Side-chain replacements in a nanobody against a GIY-YIG domain protein

The target was a GIY-YIG domain-containing protein from the Patescibacteria group.

Target sequence: MKFYYVYLLYNPKKNFIYIGYSENLKQRVQEHDKGKVKSTKFYTPLKLIFYEAYPTRSDAQRREKYLKSNKGRTTLMTMMKDFFEKG

Starting nanobody, numbered sequentially along the chain: EVQLVESGGGLVQAGDSLRLSCTASGRTYSRLGKAWFRQAPGKEREFVSVISPDGSSTDYADSVRGRFSISADSAKNTVYLQMNSLKPEDTAVYYCAVVLKLIDEPRYTTANVHHWGQGTQVTVSS

Predicted structure:
Amino acid sequence: MKFYYVYLLYNPKKNFIYIGYSENLKQRVQEHDKGKVKSTKFYTPLKLIFYEAYPTRSDAQRREKYLKSNKGRTTLMTMMKDFFEKG
Amino acid sequence: EVQLVESGGGLVQAGDSLRLSCTASGRTYSRLGKAWFRQAPGKEREFVSVISPDGSSTDYADSVRGRFSISADSAKNTVYLQMNSLKPEDTAVYYCAVVLKLIDEPRYTTANVHHWGQGTQVTVSS
């Protein structure tokens, strides 16, 4: 069964989060780490702090879009509450 | 839960300086940025300044750039806003905030705020 991933990268030095979608999470994270992704290359180092997998592409893409919304921002903070609070 | 307590507000004259403090207690959100926002009478809250979790990056609204300076003392879980050359238009309630920005957002707005402090009044008379 093929899975479709929604993932979070975090940069503590620049205080931002990247929300991404990928069908090959390991390869995509490596591309970010090597500075090969235009949207994130100036924001390294990035840490993968969360991912989730869906068996359908449309459910994963809907989730990515939701997490990028204002309501999704609140969900994201709850999902990673202890990570953000303790360092 | 987190408590953000602002202090240092007051009544000053134009041209004066004032330093605000914001101390976090409880869950201090050490991996998130801290920011100052302000709300003048009859207006919406607006971004003033932000400092990154490790203190290495700061940013300011254009209206205060060069006059205000944000800093942090991580050992005390405290963020400071040094306000120099104050003007009557700086009169507002100043709020400390916990913030997180998505990479694609061009600016900090109230949508980036996870938690607000109670606020401290700054009044600048002419």

All structures and effects on binding described here were computed, not measured.

In trial 1, the predicted effect of R31H and L32W on binding was detrimental relative to the template (the best design so far, here the starting one). Both CDR1 positions still lay against target Phe84, and His31 added packing on target Tyr10 and Lys86. However, binder Tyr29 lost its contacts with target Phe84 and Glu85, suggesting that the new rings disturbed the loop.

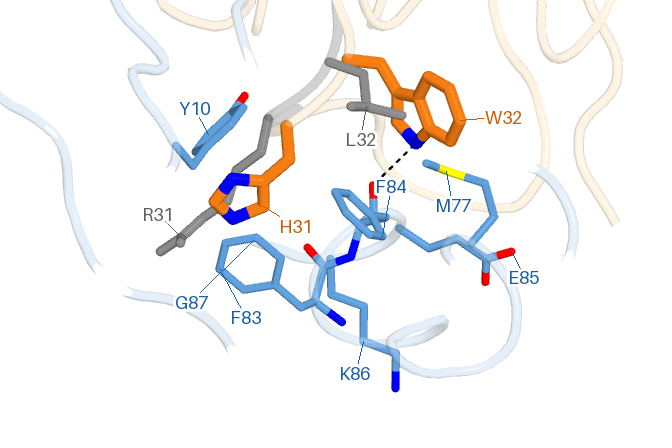
R31H and L32W beside target Tyr10, Met77 and Phe84, with old side chains gray, new ones orange and target residues blue. These views use one predicted model apiece and draw its polar contacts as dashes; the text follows the consensus of the predictions, so the two can differ.

In trial 2, the G33Y/L100V variant ranked below the template for predicted binding. In CDR1, Tyr33 packed on target Asn15 but lacked the backbone hydrogen bond that glycine had made to it. In CDR3, the shorter Val100 kept target Ile17 and exchanged Asn15 and Phe84 for Met77. Either replacement could have been responsible.

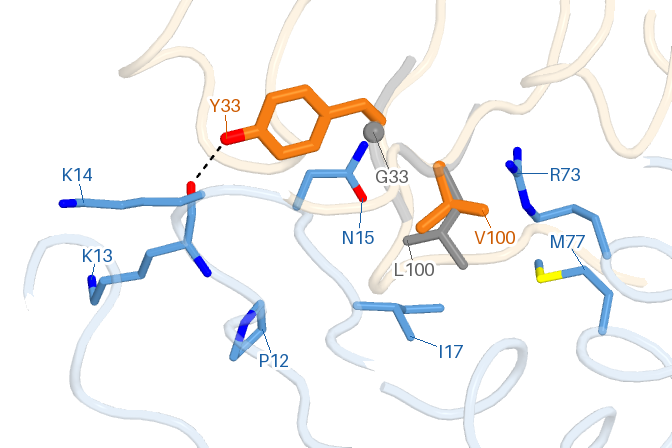
G33Y and L100V near target Lys13, Asn15, Ile17 and Met77.

In trial 3, with I103Q in CDR3, predicted binding came out stronger than for the template. Isoleucine had packed on target Phe16, Tyr18 and Tyr43 and made a backbone hydrogen bond with Ile17. Glutamine kept the first two contacts and instead reached target Ile19, hydrogen-bonding to its backbone. An amide probably suits this strand because it can both lie against rings and satisfy an exposed backbone group. This variant became the template.

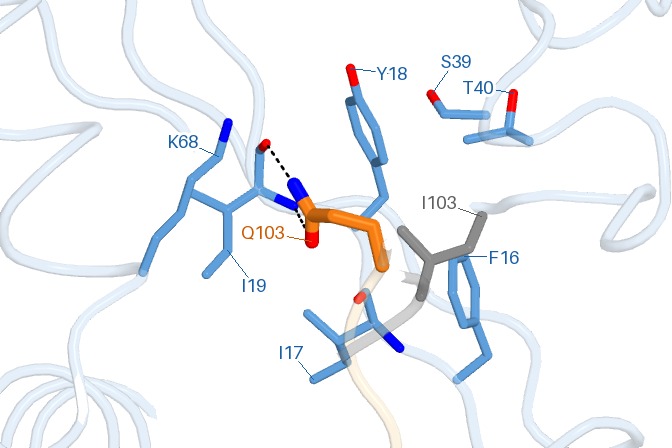
I103Q beside target Phe16, Ile17, Tyr18 and Ile19.

In trial 4, the modelled effect of T28S and S30I in CDR1 was neutral. Position 28 only grazed target Glu85 in either form. Ile30 traded serine's hydrogen bonds to the backbone of target Lys86 and Gly87 for packing there, while its main chain stayed bonded to target Phe84. The template was retained.

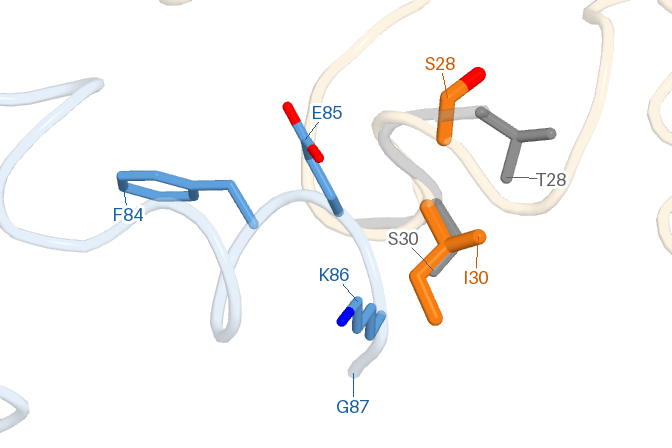
T28S and S30I near target Phe84, Glu85, Lys86 and Gly87.

In trial 5, the L32N/L100I variant ranked lower than the template for computed binding. Ile100 added target Arg73 and Met77 to leucine's contact with Ile17. Asn32 still touched target Met77 and Phe84, but a polar amide is plausibly a poor substitute for leucine against these nonpolar helix residues.

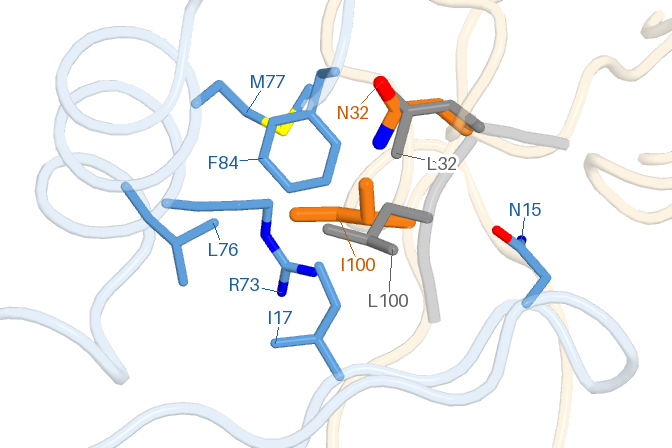
L32N and L100I near target Ile17, Arg73, Met77 and Phe84.

In trial 6, with L32H and S52F, predicted binding was far weaker than for the template. Leu32 had rested on target Met77 and Phe84, and Ser52 of CDR2 on target Lys13. The variant could not be placed reliably on the target, so its contacts offered no explanation.

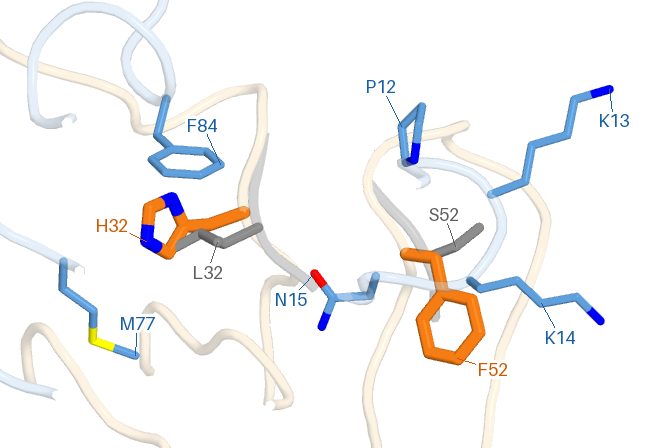
L32H and S52F with target Lys13, Met77 and Phe84.

In trial 7, the predicted effect of Y29K and K101W was strongly detrimental. Lys29 formed a salt bridge with target Glu85 but gave up tyrosine's packing on that residue and Phe84. Trp101 kept the CDR3 backbone hydrogen bonds to target Asn15 and Ile17 and added packing on Phe16. These gains apparently did not offset the losses, which included the hydrogen bond from binder Tyr108 to target Asn15.

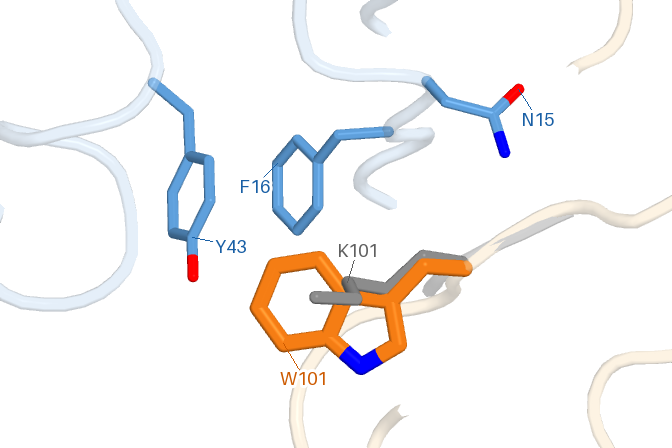
K101W beside target Asn15, Phe16 and Tyr43.

In trial 8, the S57D/Q103Y variant fell below the template in predicted binding. Asp57 in CDR2 replaced a hydrogen bond to the backbone of target Lys13 with a salt bridge to Lys14, while binder Asp54 lost its salt bridge to Lys13. Tyr103 touched only target Lys68, abandoning the strand that glutamine had engaged, a plausible source of the decline.

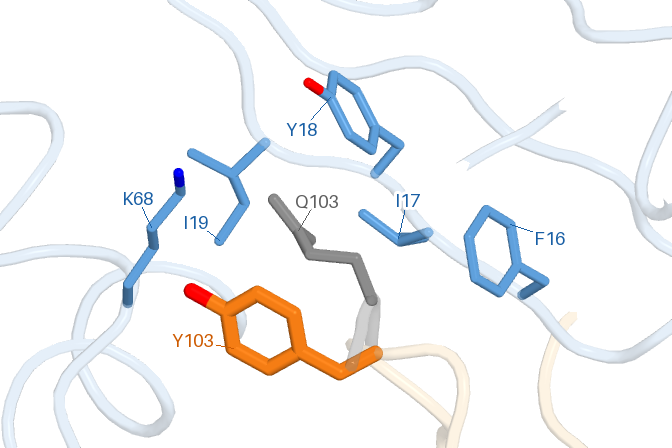
Q103Y near target Phe16, Tyr18, Ile19 and Lys68.

In trial 9, with S52T, computed binding was about equal to that of the template. Threonine extended serine's contact with target Lys13 to Lys14, while binder Ser57 lost its hydrogen bond to Lys13. The extra methyl group seemed tolerated, but was not carried forward.

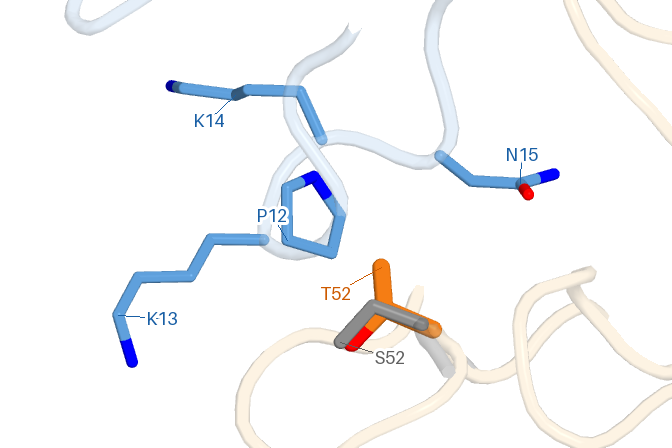
S52T beside target Lys13 and Lys14.

In trial 10, the modelled effect of Y29F and P53L was highly unfavorable. Lacking the hydroxyl, Phe29 made no hydrogen bond to target Glu85, and it also left Phe84. Leu53 kept proline's contact with target Pro12 but not with Asn15. Removing proline may also have loosened CDR2, although the two effects could not be separated.

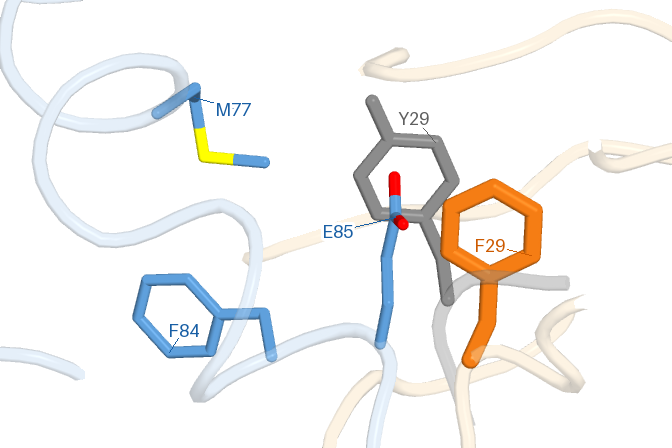
Y29F near target Met77, Phe84 and Glu85.

In trial 11, the Y108S variant ranked far below the template for predicted binding. Tyr108 in CDR3 had hydrogen-bonded to target Asn15, whereas serine made no lasting contact, and two CDR2 interactions with target Lys13 also disappeared. Both side chains carry a hydroxyl, so the reach and bulk of the ring probably mattered.

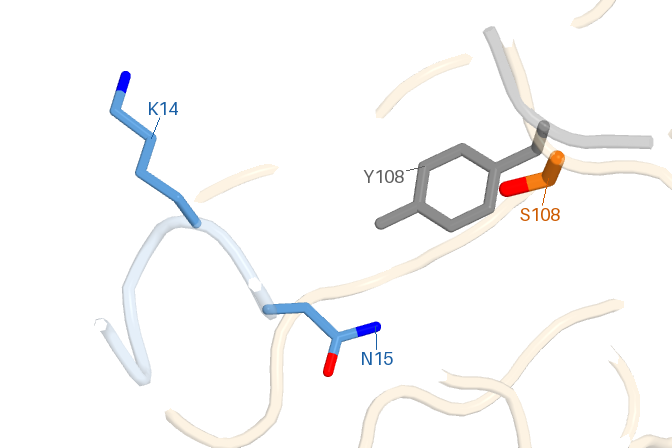
Y108S near target Lys14 and Asn15.

In trial 12, with L100I and L102T, predicted binding came out stronger than for the template. Leu100 had packed only on target Ile17, whereas isoleucine also met Asn15, Phe16 and Met77. Thr102 largely gave up leucine's packing on target Ile17, Ile19 and Arg73. Both new residues are beta-branched, which may favor the extended shape of CDR3 along the target strand. Neither was tested alone, and both entered the template. The presence of L100I here also cast suspicion on L32N in trial 5.

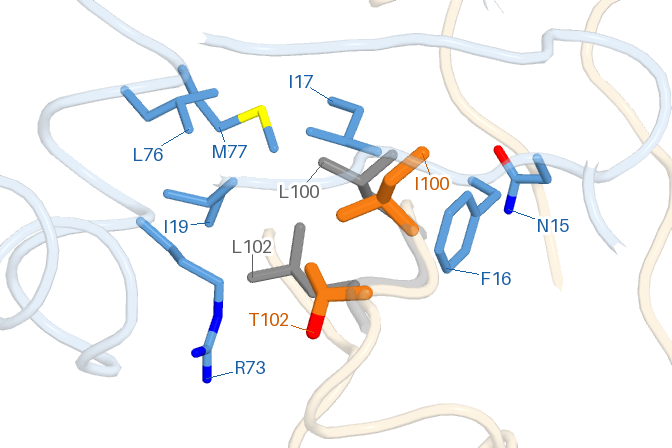
L100I and L102T beside target Asn15, Phe16, Ile17, Arg73 and Met77.

In trial 13, the computed effect of S52P and K101S was neutral. Pro52 packed on target Lys13, which serine now only brushed. Ser101 lost lysine's packing on target Phe16 but kept both main-chain hydrogen bonds and added one to the backbone of target Asn15. The lysine charge thus appeared dispensable, though the template was unchanged.

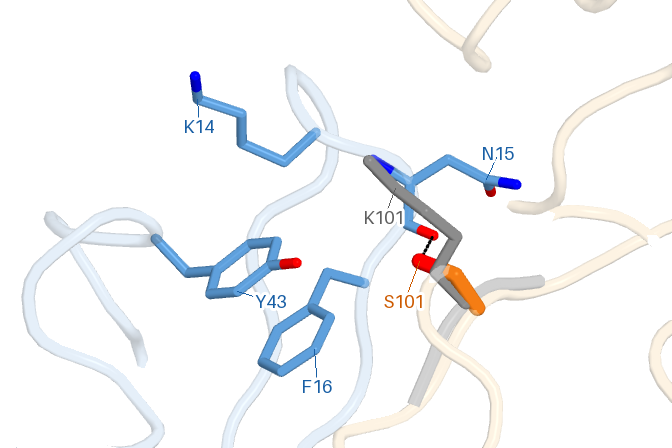
K101S beside target Asn15 and Phe16.

In trial 14, the D54Y/E105Y variant ranked above the template for predicted binding. Tyr54 in CDR2 exchanged a salt bridge with target Lys13 for packing on Pro12 and Gly87. Tyr105 in CDR3 lay against target Arg73, which glutamate had scarcely reached. Exposed salt bridges often contribute little, and the rings may have gained more by covering surface. Both replacements joined the template.

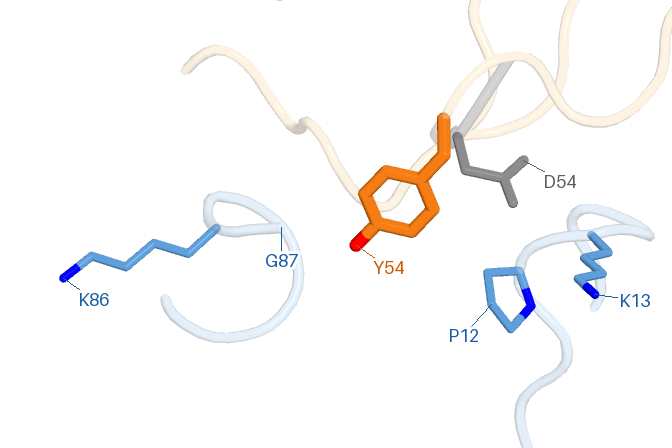
D54Y near target Pro12, Lys13 and Gly87.

In trial 15, with G33Q and Y108L, modelled binding was much weaker than for the template. Gln33 contacted target Asn15 through its side chain in place of glycine's backbone bond. Leu108 could not reproduce tyrosine's hydrogen bond to Asn15, and binder Pro53 and Tyr54 came away from target Pro12. Given trial 11, the loss of Tyr108 may have been sufficient.

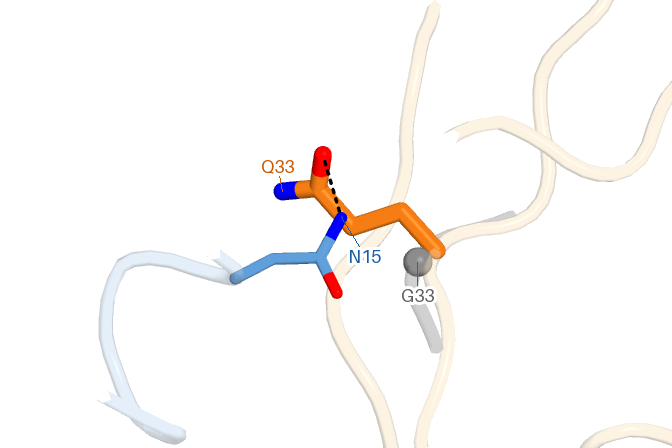
G33Q beside target Asn15.

In trial 16, the predicted effect of K101F and Q103L was severely detrimental. Phe101 preserved the backbone pairing but lost contact with target Phe16. Leu103 packed on target Phe16, Tyr18, Ser39 and Tyr43, yet could not make glutamine's hydrogen bond to Ile19. This echoed the preference for glutamine over isoleucine, although Phe101 may have contributed.

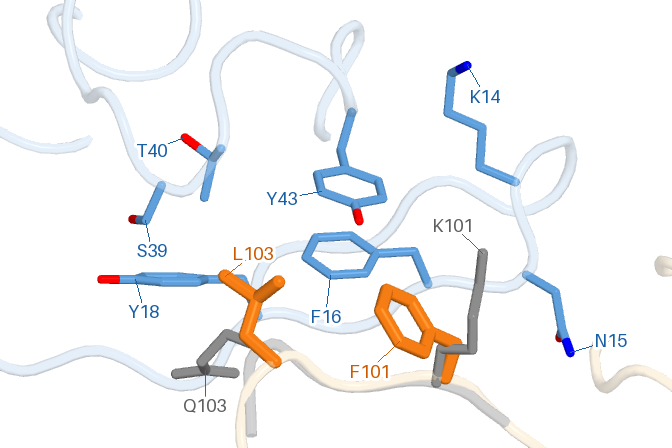
K101F and Q103L near target Asn15, Phe16, Tyr18 and Tyr43.

In trial 17, the V99R variant ranked far below the template for computed binding. This CDR3 position kept its backbone hydrogen bond to target Asn15, so its own contacts did not explain the result. Further along the loop, Thr102 lost target Ile19 and Asp104 lost a salt bridge to target Lys68. The long, charged side chain may have displaced CDR3.

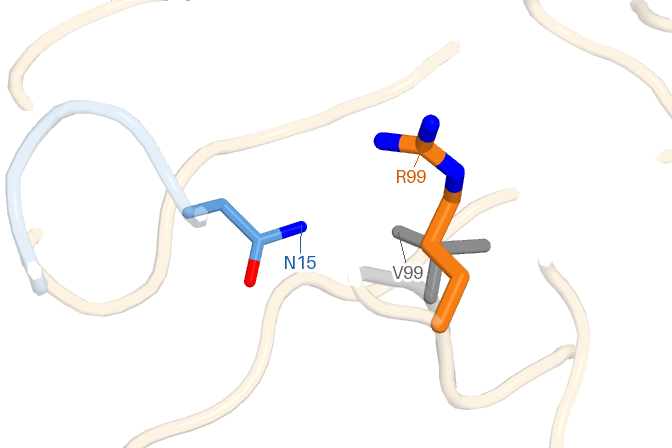
V99R near target Asn15.

In trial 18, with Y105D, predicted binding came out weaker than for the template. Aspartate formed a salt bridge with target Arg73 in place of tyrosine's packing, while binder Thr102 and Asp104 again lost their contacts with target Ile19 and Lys68. This arginine appeared better served by a ring than by an opposite charge, consistent with trial 14.

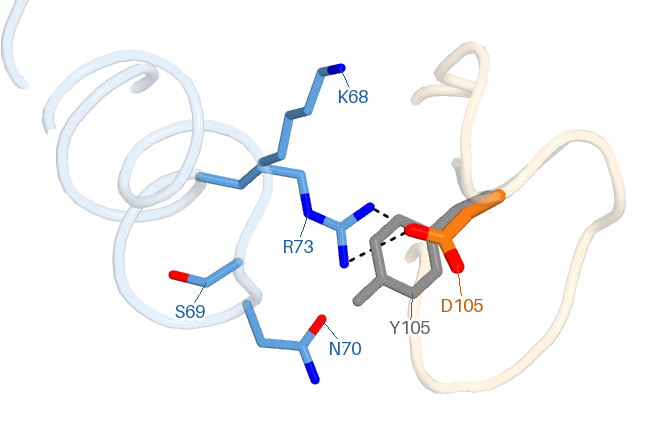
Y105D near target Lys68 and Arg73.

In trial 19, the modelled effect of L32K and K101G was strongly unfavorable. Lys32 hydrogen-bonded to the backbone of target Phe84 but lost leucine's contact with Met77. Gly101 kept the backbone pairing without touching target Phe16. The nanobody shifted on the target, and binder Arg27 lost its salt bridge to target Glu85. A charge at the nonpolar patch or added flexibility in CDR3 could have been the cause.

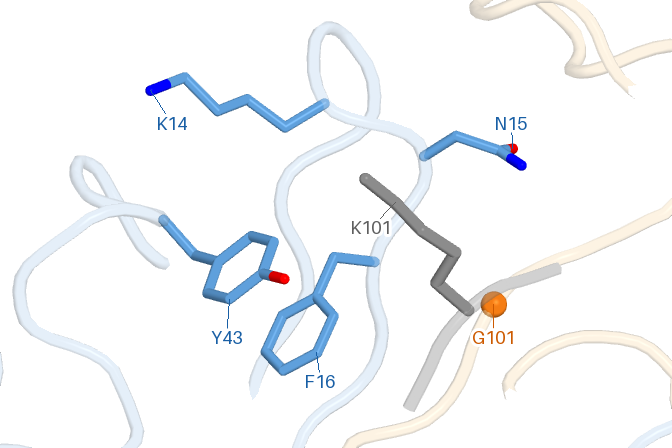
K101G beside target Asn15 and Phe16.

The best design carried D54Y, L100I, L102T, I103Q and E105Y. Its predicted binding was far better than that of the starting nanobody, and its interface was modelled with confidence.

Final sequence: EVQLVESGGGLVQAGDSLRLSCTASGRTYSRLGKAWFRQAPGKEREFVSVISPYGSSTDYADSVRGRFSISADSAKNTVYLQMNSLKPEDTAVYYCAVVIKTQDYPRYTTANVHHWGQGTQVTVSS

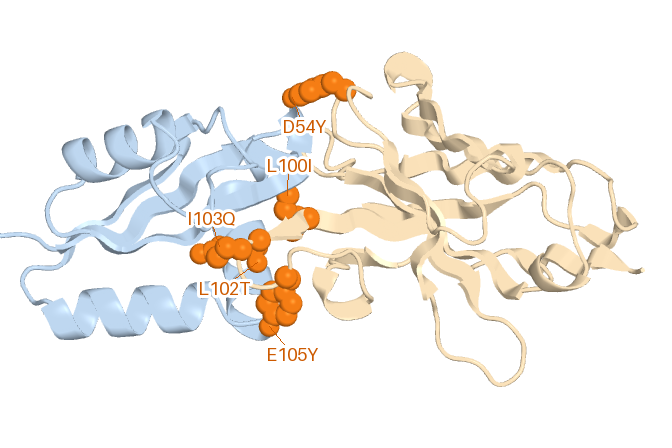
The final complex, with the target pale blue, the binder pale orange and side chains that differ from the start as orange spheres.

The predictions favored a CDR3 running along the target strand from Asn15 to Ile19, held by backbone hydrogen bonds from binder positions 99 and 101. Around these, they favored the beta-branched pair Ile100 and Thr102, a glutamine at 103 bonding to the backbone of target Ile19, and a tyrosine at 108 reaching target Asn15. Target Arg73 was better matched by tyrosine at 105 than by aspartate. On the other side of the site, the favored arrangement had Leu32 on target Met77 and Phe84, the backbone of binder residues 30 and 31 bonded to Phe84, Gly33 against target Asn15, and Pro53 and Tyr54 covering target Pro12.

The clearest things to avoid, according to the predictions, were arginine at binder position 99, removal of the ring at 108, and hydrophobic residues in place of Gln103. Every variant that altered Tyr29, Leu32 or Gly33, or put an aromatic residue or glycine at 101, also fared worse, though always with a second replacement present. Positions 28 and 30 tolerated the changes tried, and 52 accepted small side chains. No variant that introduced a salt bridge at a replaced position improved predicted binding.